Editing an antibody Fv against a Sporosarcina protein

The target is an ATP-binding cassette domain-containing protein from unclassified Sporosarcina.

Target sequence: MFDAHLIKNLPDFKIDVAIKTAKGEVSVLFGPSGSGKTTCLDMIAGLAHPNLGHIRMGENTYFSSTQKPCPTEKRSVGYVMQDYALFPHMTTEKNVQYGMKSPRKTEQALMLLDKFGIRHLRNAYPHEMSGGEKQRTAIARALATKPDILLLDEPLSALDDKARHDALTVITEIQYDLNIPIIMVTHNWAEAEKVATHIYLIEKGRFI

Starting Fv, numbered sequentially along each chain: VH: QVQLVQSGAEVKKPGESVKVSCKASGYISDIGNLHWVRQAPGQGLEWMGWISPGTGKTQYNEKFKGRVTITADKSTSTAYMELSSLRSEDTAVYYCARGLFALNYWGQGTTVTVSS VL: DIQMTQSPSSLSASVGDRVTITCKASQNIDNDLAWYQQKPGKAPKLLISSASNLQSGVPSRFSGSGSGTDFTLTISSLQPEDFATYFCQQYDDSPYTFGQGTKVEIK

Co-folded model of the target and the binder:
Amino acid sequence: MFDAHLIKNLPDFKIDVAIKTAKGEVSVLFGPSGSGKTTCLDMIAGLAHPNLGHIRMGENTYFSSTQKPCPTEKRSVGYVMQDYALFPHMTTEKNVQYGMKSPRKTEQALMLLDKFGIRHLRNAYPHEMSGGEKQRTAIARALATKPDILLLDEPLSALDDKARHDALTVITEIQYDLNIPIIMVTHNWAEAEKVATHIYLIEKGRFI
Amino acid sequence: QVQLVQSGAEVKKPGESVKVSCKASGYISDIGNLHWVRQAPGQGLEWMGWISPGTGKTQYNEKFKGRVTITADKSTSTAYMELSSLRSEDTAVYYCARGLFALNYWGQGTTVTVSS
Amino acid sequence: DIQMTQSPSSLSASVGDRVTITCKASQNIDNDLAWYQQKPGKAPKLLISSASNLQSGVPSRFSGSGSGTDFTLTISSLQPEDFATYFCQQYDDSPYTFGQGTKVEIK
Repeated sequence: MFDAHLIKNLPDFKIDVAIKTAKGEVSVLFGPSGSGKTTCLDMIAGLAHPNLGHIRMGENTYFSSTQKPCPTEKRSVGYVMQDYALFPHMTTEKNVQYGMKSPRKTEQALMLLDKFGIRHLRNAYPHEMSGGEKQRTAIARALATKPDILLLDEPLSALDDKARHDALTVITEIQYDLNIPIIMVTHNWAEAEKVATHIYLIEKGRFI
Repeated sequence: QVQLVQSGAEVKKPGESVKVSCKASGYISDIGNLHWVRQAPGQGLEWMGWISPGTGKTQYNEKFKGRVTITADKSTSTAYMELSSLRSEDTAVYYCARGLFALNYWGQGTTVTVSS
Repeated sequence: DIQMTQSPSSLSASVGDRVTITCKASQNIDNDLAWYQQKPGKAPKLLISSASNLQSGVPSRFSGSGSGTDFTLTISSLQPEDFATYFCQQYDDSPYTFGQGTKVEIK
């Protein structure tokens, strides 16, 4: 069970939201650009610091007022950022293995590329790949560290219609095959309806 | 929800081949791997190999390499495992199983009996 | 090949007992370990992935722990439906070997 209460003062408004996501569930944060959705994901991942509240993944506390925050590298979080944020100077294989610590990480990365149907792209750089191929690469990278939770920031926003359909299929398969909480942010209602177990409507940092 | 439905029981003679099918129903994608696992009577589970439906890539347990062939037909959502040069010790229940990491979907099993 | 050794090979216990099954890998497999339950005549069922990640629909009395080479499956309060054989499997390196199994019998 993922359980968070995120409180953060931003220049324009205050974020104050509570999110609960069970294993196998997809929580969607739906709202307009600038509503604080990405900042919520950044706080969960440890890339932004909440002012108050808590972040818990099962028995693990990532943030609370009674403990030092868990460092980003020790949070078991896979994070697919908007525009995928692949390292442009690294191949697909190197992007996927980036966070791996195993001495066998090259072999493990190639196995993930096979699992995601993109092994033929192992030596491709991000500028040589389609949006859908970049999405699969970003997801494979996020899952390579075997996270307890997956965060998806606008994972479909830059895709054409065919690629968007393929990308929704990939997200749905991950939901079925993995039993981890998924938190997805989007401003597109049709996407939210197709994947969400729960939809949180957010406006100016508050659920409505 | 994915369901894996396997072909029926087979009785074979030593030296023959057997081909077991595994059809996926429900939602289907090209991610994850499909595995084959067998279990001889009264024995444990033995991993045979996998196929990536998205790439067609296979990997085999060296014990069976040269005798096992795993294939998939994406148009019918069906995978196949063919075991050649059968021996009496190949008598087992053969399972297909699927997962991105651990195997969270399993077929019902196919009994293959090899007797002379 | 990575060898997976389970202990014990069989055990008998009463309803309500705490049951512990161990699995030892011949080399470091990080947390790439799954636990399966198999009832007679049935396919295996995944209970736990990544050494400790309890699958949806699996009762909370099941738990897994360990990393590296030593792993444990625990049933905190044995129930009559837990009569089965339990297998560990590593998925760190091919071939993806199983332990030999542990048969749990209810007294």

All structures and binding effects here are computed, and it would take experiments to confirm them.

1. Heavy-chain L100 rests against target K115 and F116, and its backbone hydrogen-bonds to K115. Should L100->W be considered a gain-of-binding variant? No, predicted binding falls sharply, and the starting design stays. The variant cannot be placed reliably on the target, possibly because tryptophan is too bulky for the space leucine fills.

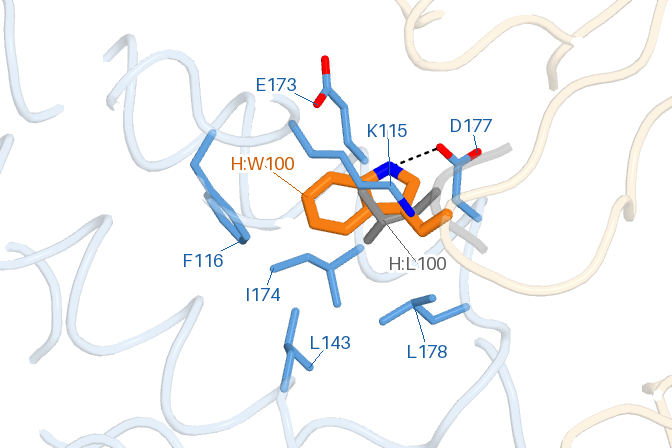
Heavy-chain L100->W near target K115, F116 and D177, with the old side chain gray, the new one orange and target residues blue. Only one of the repeated predictions is pictured each time, with dashes for its possible hydrogen bonds; a bond that most other predictions lack is treated as absent in the text.

2. Heavy-chain D30 forms a salt bridge with target R136. Does D30->W retain, exceed or fall short of the binding of the best design so far? It roughly retains it in the prediction and is not kept. Tryptophan finds no lasting partner, while heavy-chain S29 gains contact with target T169. The salt bridge appears dispensable.

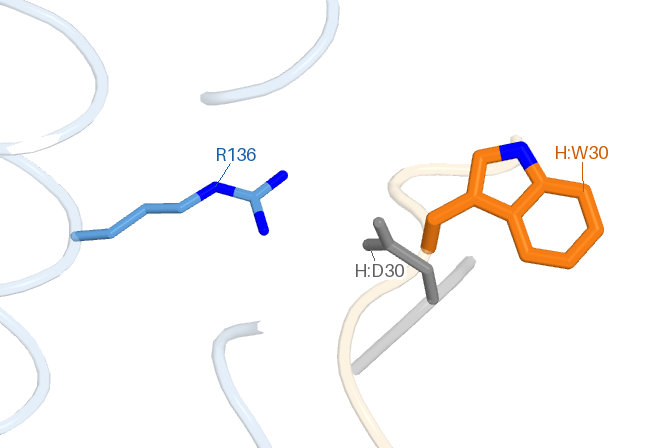
Heavy-chain D30->W beside target R136.

3. Light-chain D93 makes a salt bridge with target R104 but sits near the like-charged target E107. Is D93->Y bad news for binding? Neither good nor bad, as modelled, so aspartate stays. Tyrosine lies against both target residues, and this packing, with less repulsion, may offset the lost salt bridge.

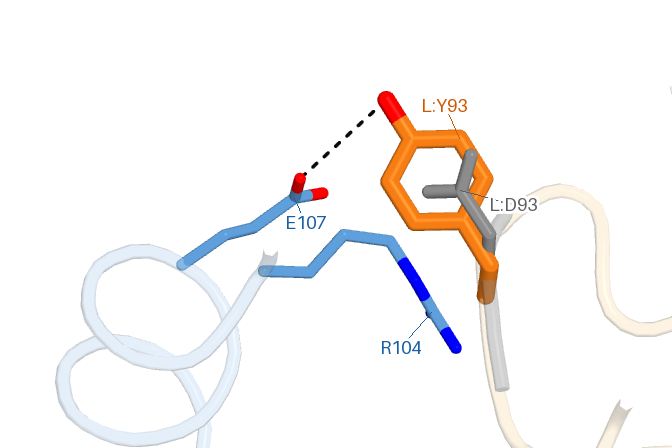
Light-chain D93->Y with target R104 and E107.

4. Heavy-chain G32 shares a backbone-to-backbone hydrogen bond with target K115. Does G32->D disrupt association with the target? Yes, severe disruption is predicted, and the edit is dropped. No dependable complex emerges. Glycine lets backbones approach closely, so there may be no room here for a side chain, especially a charged one.

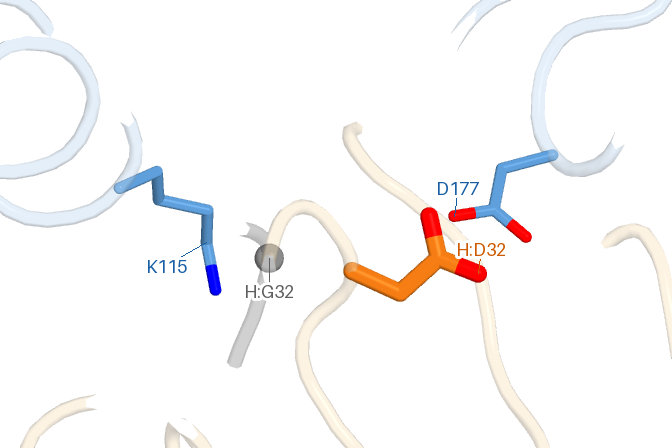
Heavy-chain G32->D with target K115 and D177.

5. Heavy-chain D30 pairs with target R136, and heavy-chain N104 hydrogen-bonds to the backbone of target D177. Would you agree that D30->K/N104->D binds better than the best design so far? Disagree; it is predicted to bind far worse and is discarded. Lysine only grazes target K115 and E173, aspartate only grazes D177, and heavy-chain G32 loses its backbone bond. Each edit brings a like charge toward a former partner, so either could be responsible.

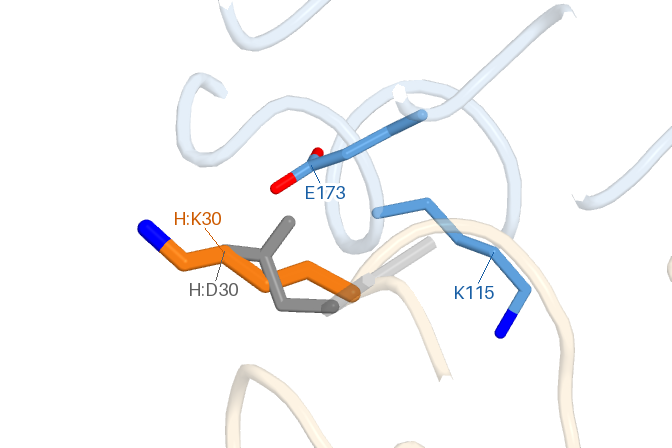
Heavy-chain D30->K with target K115 and E173, the old binder overlaid on the new pose.

6. Heavy-chain F101 sits against target L112 and L178. Should F101->V count as a gain-of-binding variant? Yes, it gains predicted binding and becomes the best design so far. Valine keeps only the L178 contact, while heavy-chain N104 now meets target Y176 and shifts its hydrogen bond from the backbone to the side chain of target D177. A smaller hydrophobic residue may let this CDR-H3 loop settle better against the target helix.

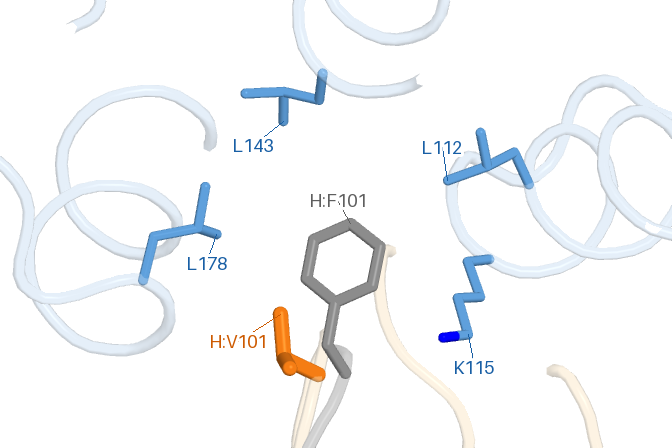
Heavy-chain F101->V among target L112, K115, L143 and L178.

7. Heavy-chain Y27 touches target T169, and heavy-chain T55 touches target G117. Does Y27->Q/T55->L match, exceed or fall short of the best design so far? Its computed binding falls far short, and neither edit is kept. Glutamine hardly reaches T169, leucine lies against target R119 and H120, and heavy-chain S29 loses its hydrogen bonds to target E173. The larger leucine may nudge the binder out of position, though the two edits' effects cannot be separated.

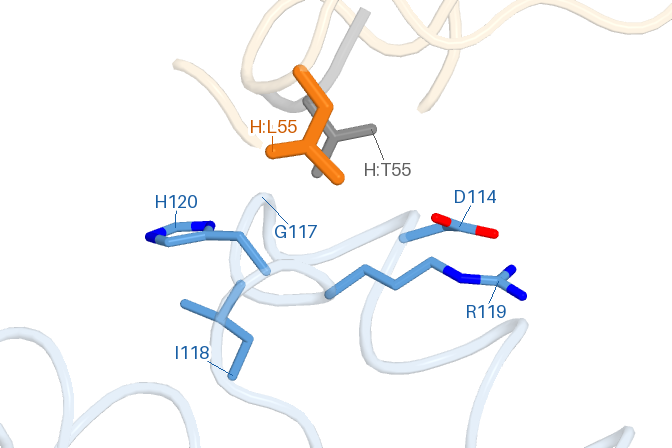
Heavy-chain T55->L with target D114, G117, R119 and H120.

8. Heavy-chain K57 lies against target D114 and the like-charged R119, while heavy-chain N104 contacts target Y176 and D177. May I ask whether K57->Y/N104->D is bad news for binding? Yes, very bad news in the prediction, so both edits are dropped. There is no trustworthy complex to inspect. N104->D also appears in variant 5, which makes repulsion from D177 a suspect without clearing the tyrosine.

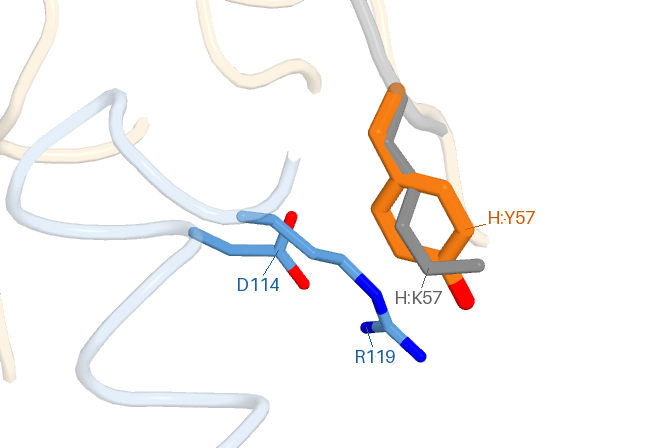
Heavy-chain K57->Y with target D114 and R119, the variant overlaid on the earlier design's pose.

9. Heavy-chain Y27 rests on target T169. Does Y27->K disrupt association? No, modelled association is essentially unaffected, and tyrosine stays. Lysine contacts target H165 instead, so the aromatic ring seems unnecessary. This shifts suspicion in variant 7 toward heavy-chain T55->L, although glutamine need not behave like lysine.

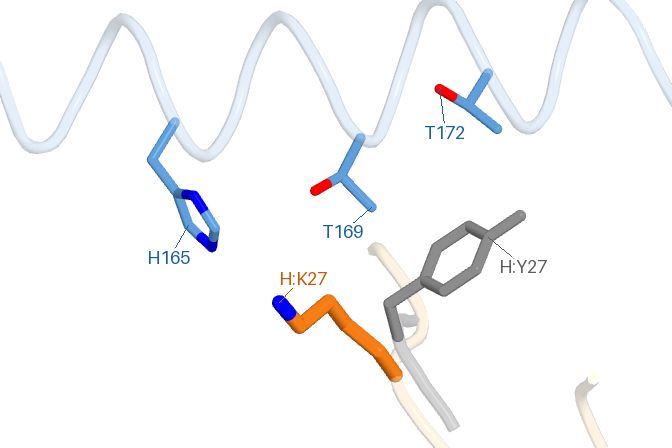
Heavy-chain Y27->K with target H165, T169 and T172.

10. Heavy-chain S52 nestles against target D114 and hydrogen-bonds to its backbone. The claim is that S52->R binds better than the best design so far: agree or disagree? Disagree; predicted binding is much worse, and serine stays. The bound arrangement becomes uncertain. A long arginine probably cannot fit where a small hydroxyl reaches the target backbone.

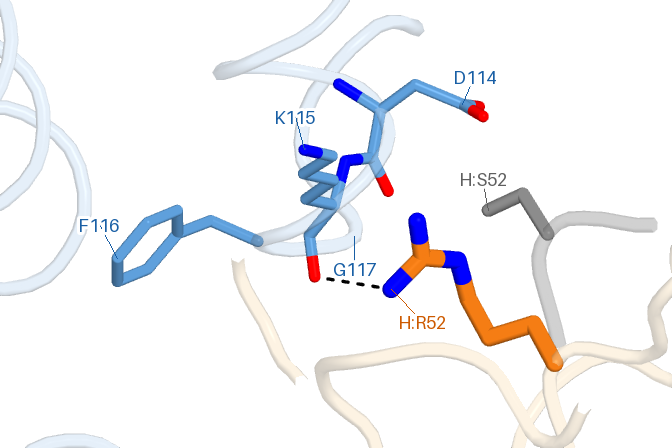
Heavy-chain S52->R with target D114, K115, F116 and G117.

11. Heavy-chain I28 lightly brushes target T169 and E173, and heavy-chain G32 bonds to the backbone of target K115. Is I28->K/G32->W a gain-of-binding variant? No, it suffers a large predicted loss and is set aside. It yields no reliable complex. Crowding at position 32 would fit variant 4 as well, but the lysine may contribute.

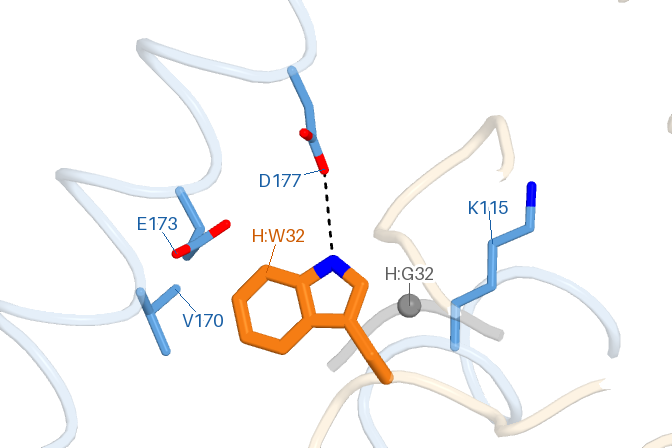
Heavy-chain G32->W with target K115, V170, E173 and D177.

12. Heavy-chain I31 fits against target F116, V170 and E173. Does I31->L retain, exceed or fall short of the binding of the best design so far? It is predicted to fall short, so isoleucine stays. Leucine keeps F116 and V170 but loses E173, and heavy-chain S29 and N104 each lose a packing contact. Since the two side chains are the same size, the position of the branch probably matters.

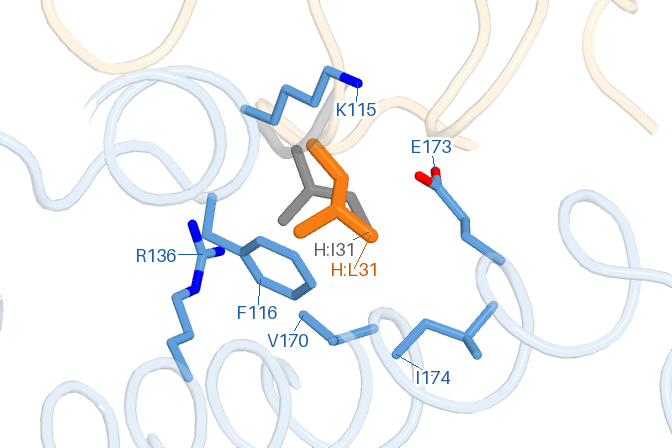
Heavy-chain I31->L with target F116, V170 and E173.

13. Light-chain Q55 only skims target Y176, D177 and N179. Is Q55->R bad news for binding? No, the prediction is good news, and the edit is carried forward. Arginine hydrogen-bonds to the backbones of Y176 and D177 and rests against N179, to which light-chain N53 also gains hydrogen bonds. Its length and positive charge probably suit the exposed carbonyls at the end of this target helix.

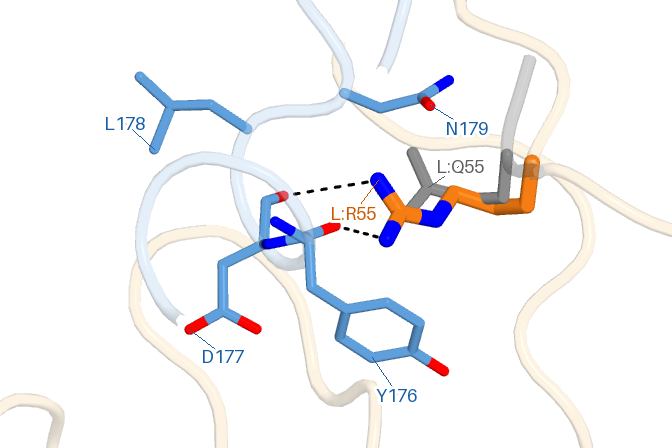
Light-chain Q55->R with target Y176, D177, L178 and N179.

14. Heavy-chain I28 has only marginal contact with target E173, as does heavy-chain N33 with target D114 and K115. Does I28->T/N33->L disrupt association? No, predicted association is promoted, and both edits are kept. Threonine has no consistent target partner, leucine lies against K115, and heavy-chain W50 gains contact with target M111. Leucine may suit the hydrocarbon stretch of that lysine, but neither edit is tested alone.

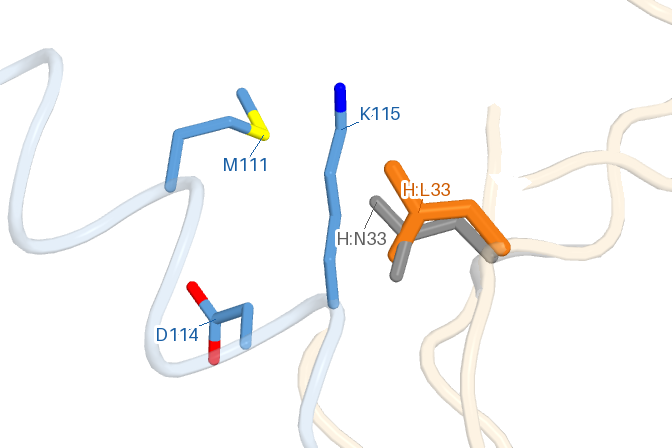
Heavy-chain N33->L with target M111, D114 and K115.

15. Heavy-chain V101 touches target L178, and light-chain R55 bonds to the backbones of target Y176 and D177. Would you agree that heavy-chain V101->Y/light-chain R55->Q binds better than the best design so far? Disagree; it is predicted to bind worse and is not kept. Tyrosine reaches target L112 and L178, as phenylalanine does, glutamine gives up the backbone bonds, and heavy-chain N104 and Y105 lose their packing against Y176. Variants 6 and 13 suggest that both edits could contribute.

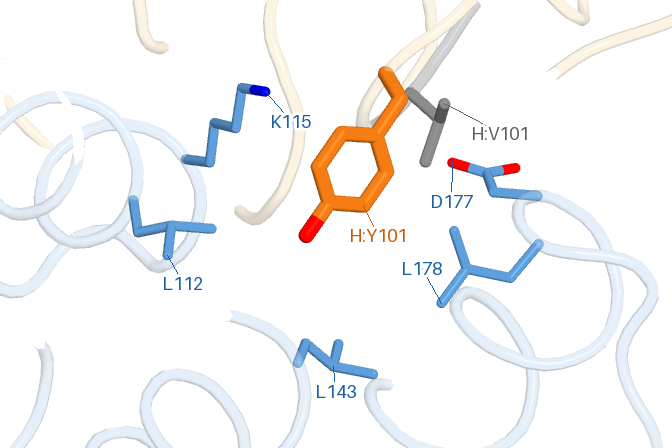
Heavy-chain V101->Y with target L112, L143 and L178.

The best design overall is variant 14, which carries heavy-chain I28->T/N33->L/F101->V and light-chain Q55->R and is predicted to bind far better than the start.

Final sequence: VH: QVQLVQSGAEVKKPGESVKVSCKASGYTSDIGLLHWVRQAPGQGLEWMGWISPGTGKTQYNEKFKGRVTITADKSTSTAYMELSSLRSEDTAVYYCARGLVALNYWGQGTTVTVSS VL: DIQMTQSPSSLSASVGDRVTITCKASQNIDNDLAWYQQKPGKAPKLLISSASNLRSGVPSRFSGSGSGTDFTLTISSLQPEDFATYFCQQYDDSPYTFGQGTKVEIK

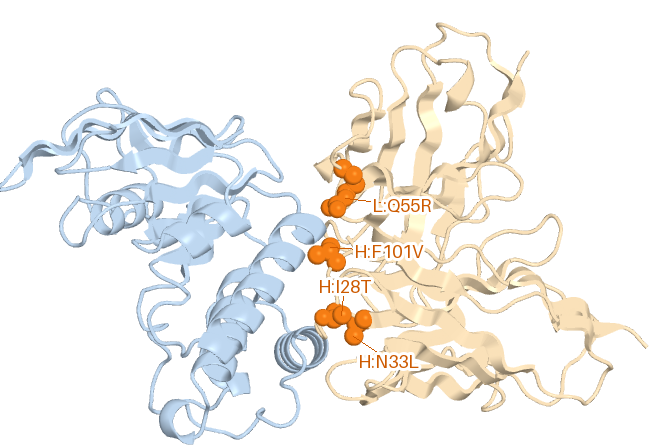
The whole final complex, with the target pale blue, the binder pale orange and side chains that differ from the start as orange spheres.

The predictions favor a binder that fits closely against two mostly helical target patches, D114 to F116 and E173 to N179. At the first, they favor heavy-chain glycine at 32 and serine at 52, both small and bonded to the target backbone. Heavy-chain isoleucine at 31 and leucine at 100 span the two patches, and leucine at 33 is favored together with threonine at 28. At the second patch, they favor a compact valine at heavy-chain 101, a neutral asparagine at heavy-chain 104 and an arginine at light-chain 55 that reaches the helix end.

Heavy-chain 27 and 30 and light-chain 93 each tolerate a very different side chain, without predicted gain. The predictions disfavor replacing heavy-chain G32, adding bulk at heavy-chain 52 or 100, keeping an aromatic ring at heavy-chain 101 and moving the branch at heavy-chain 31. On the less certain evidence of paired edits, they also disfavor leucine at heavy-chain 55 and a negative charge beside target D177.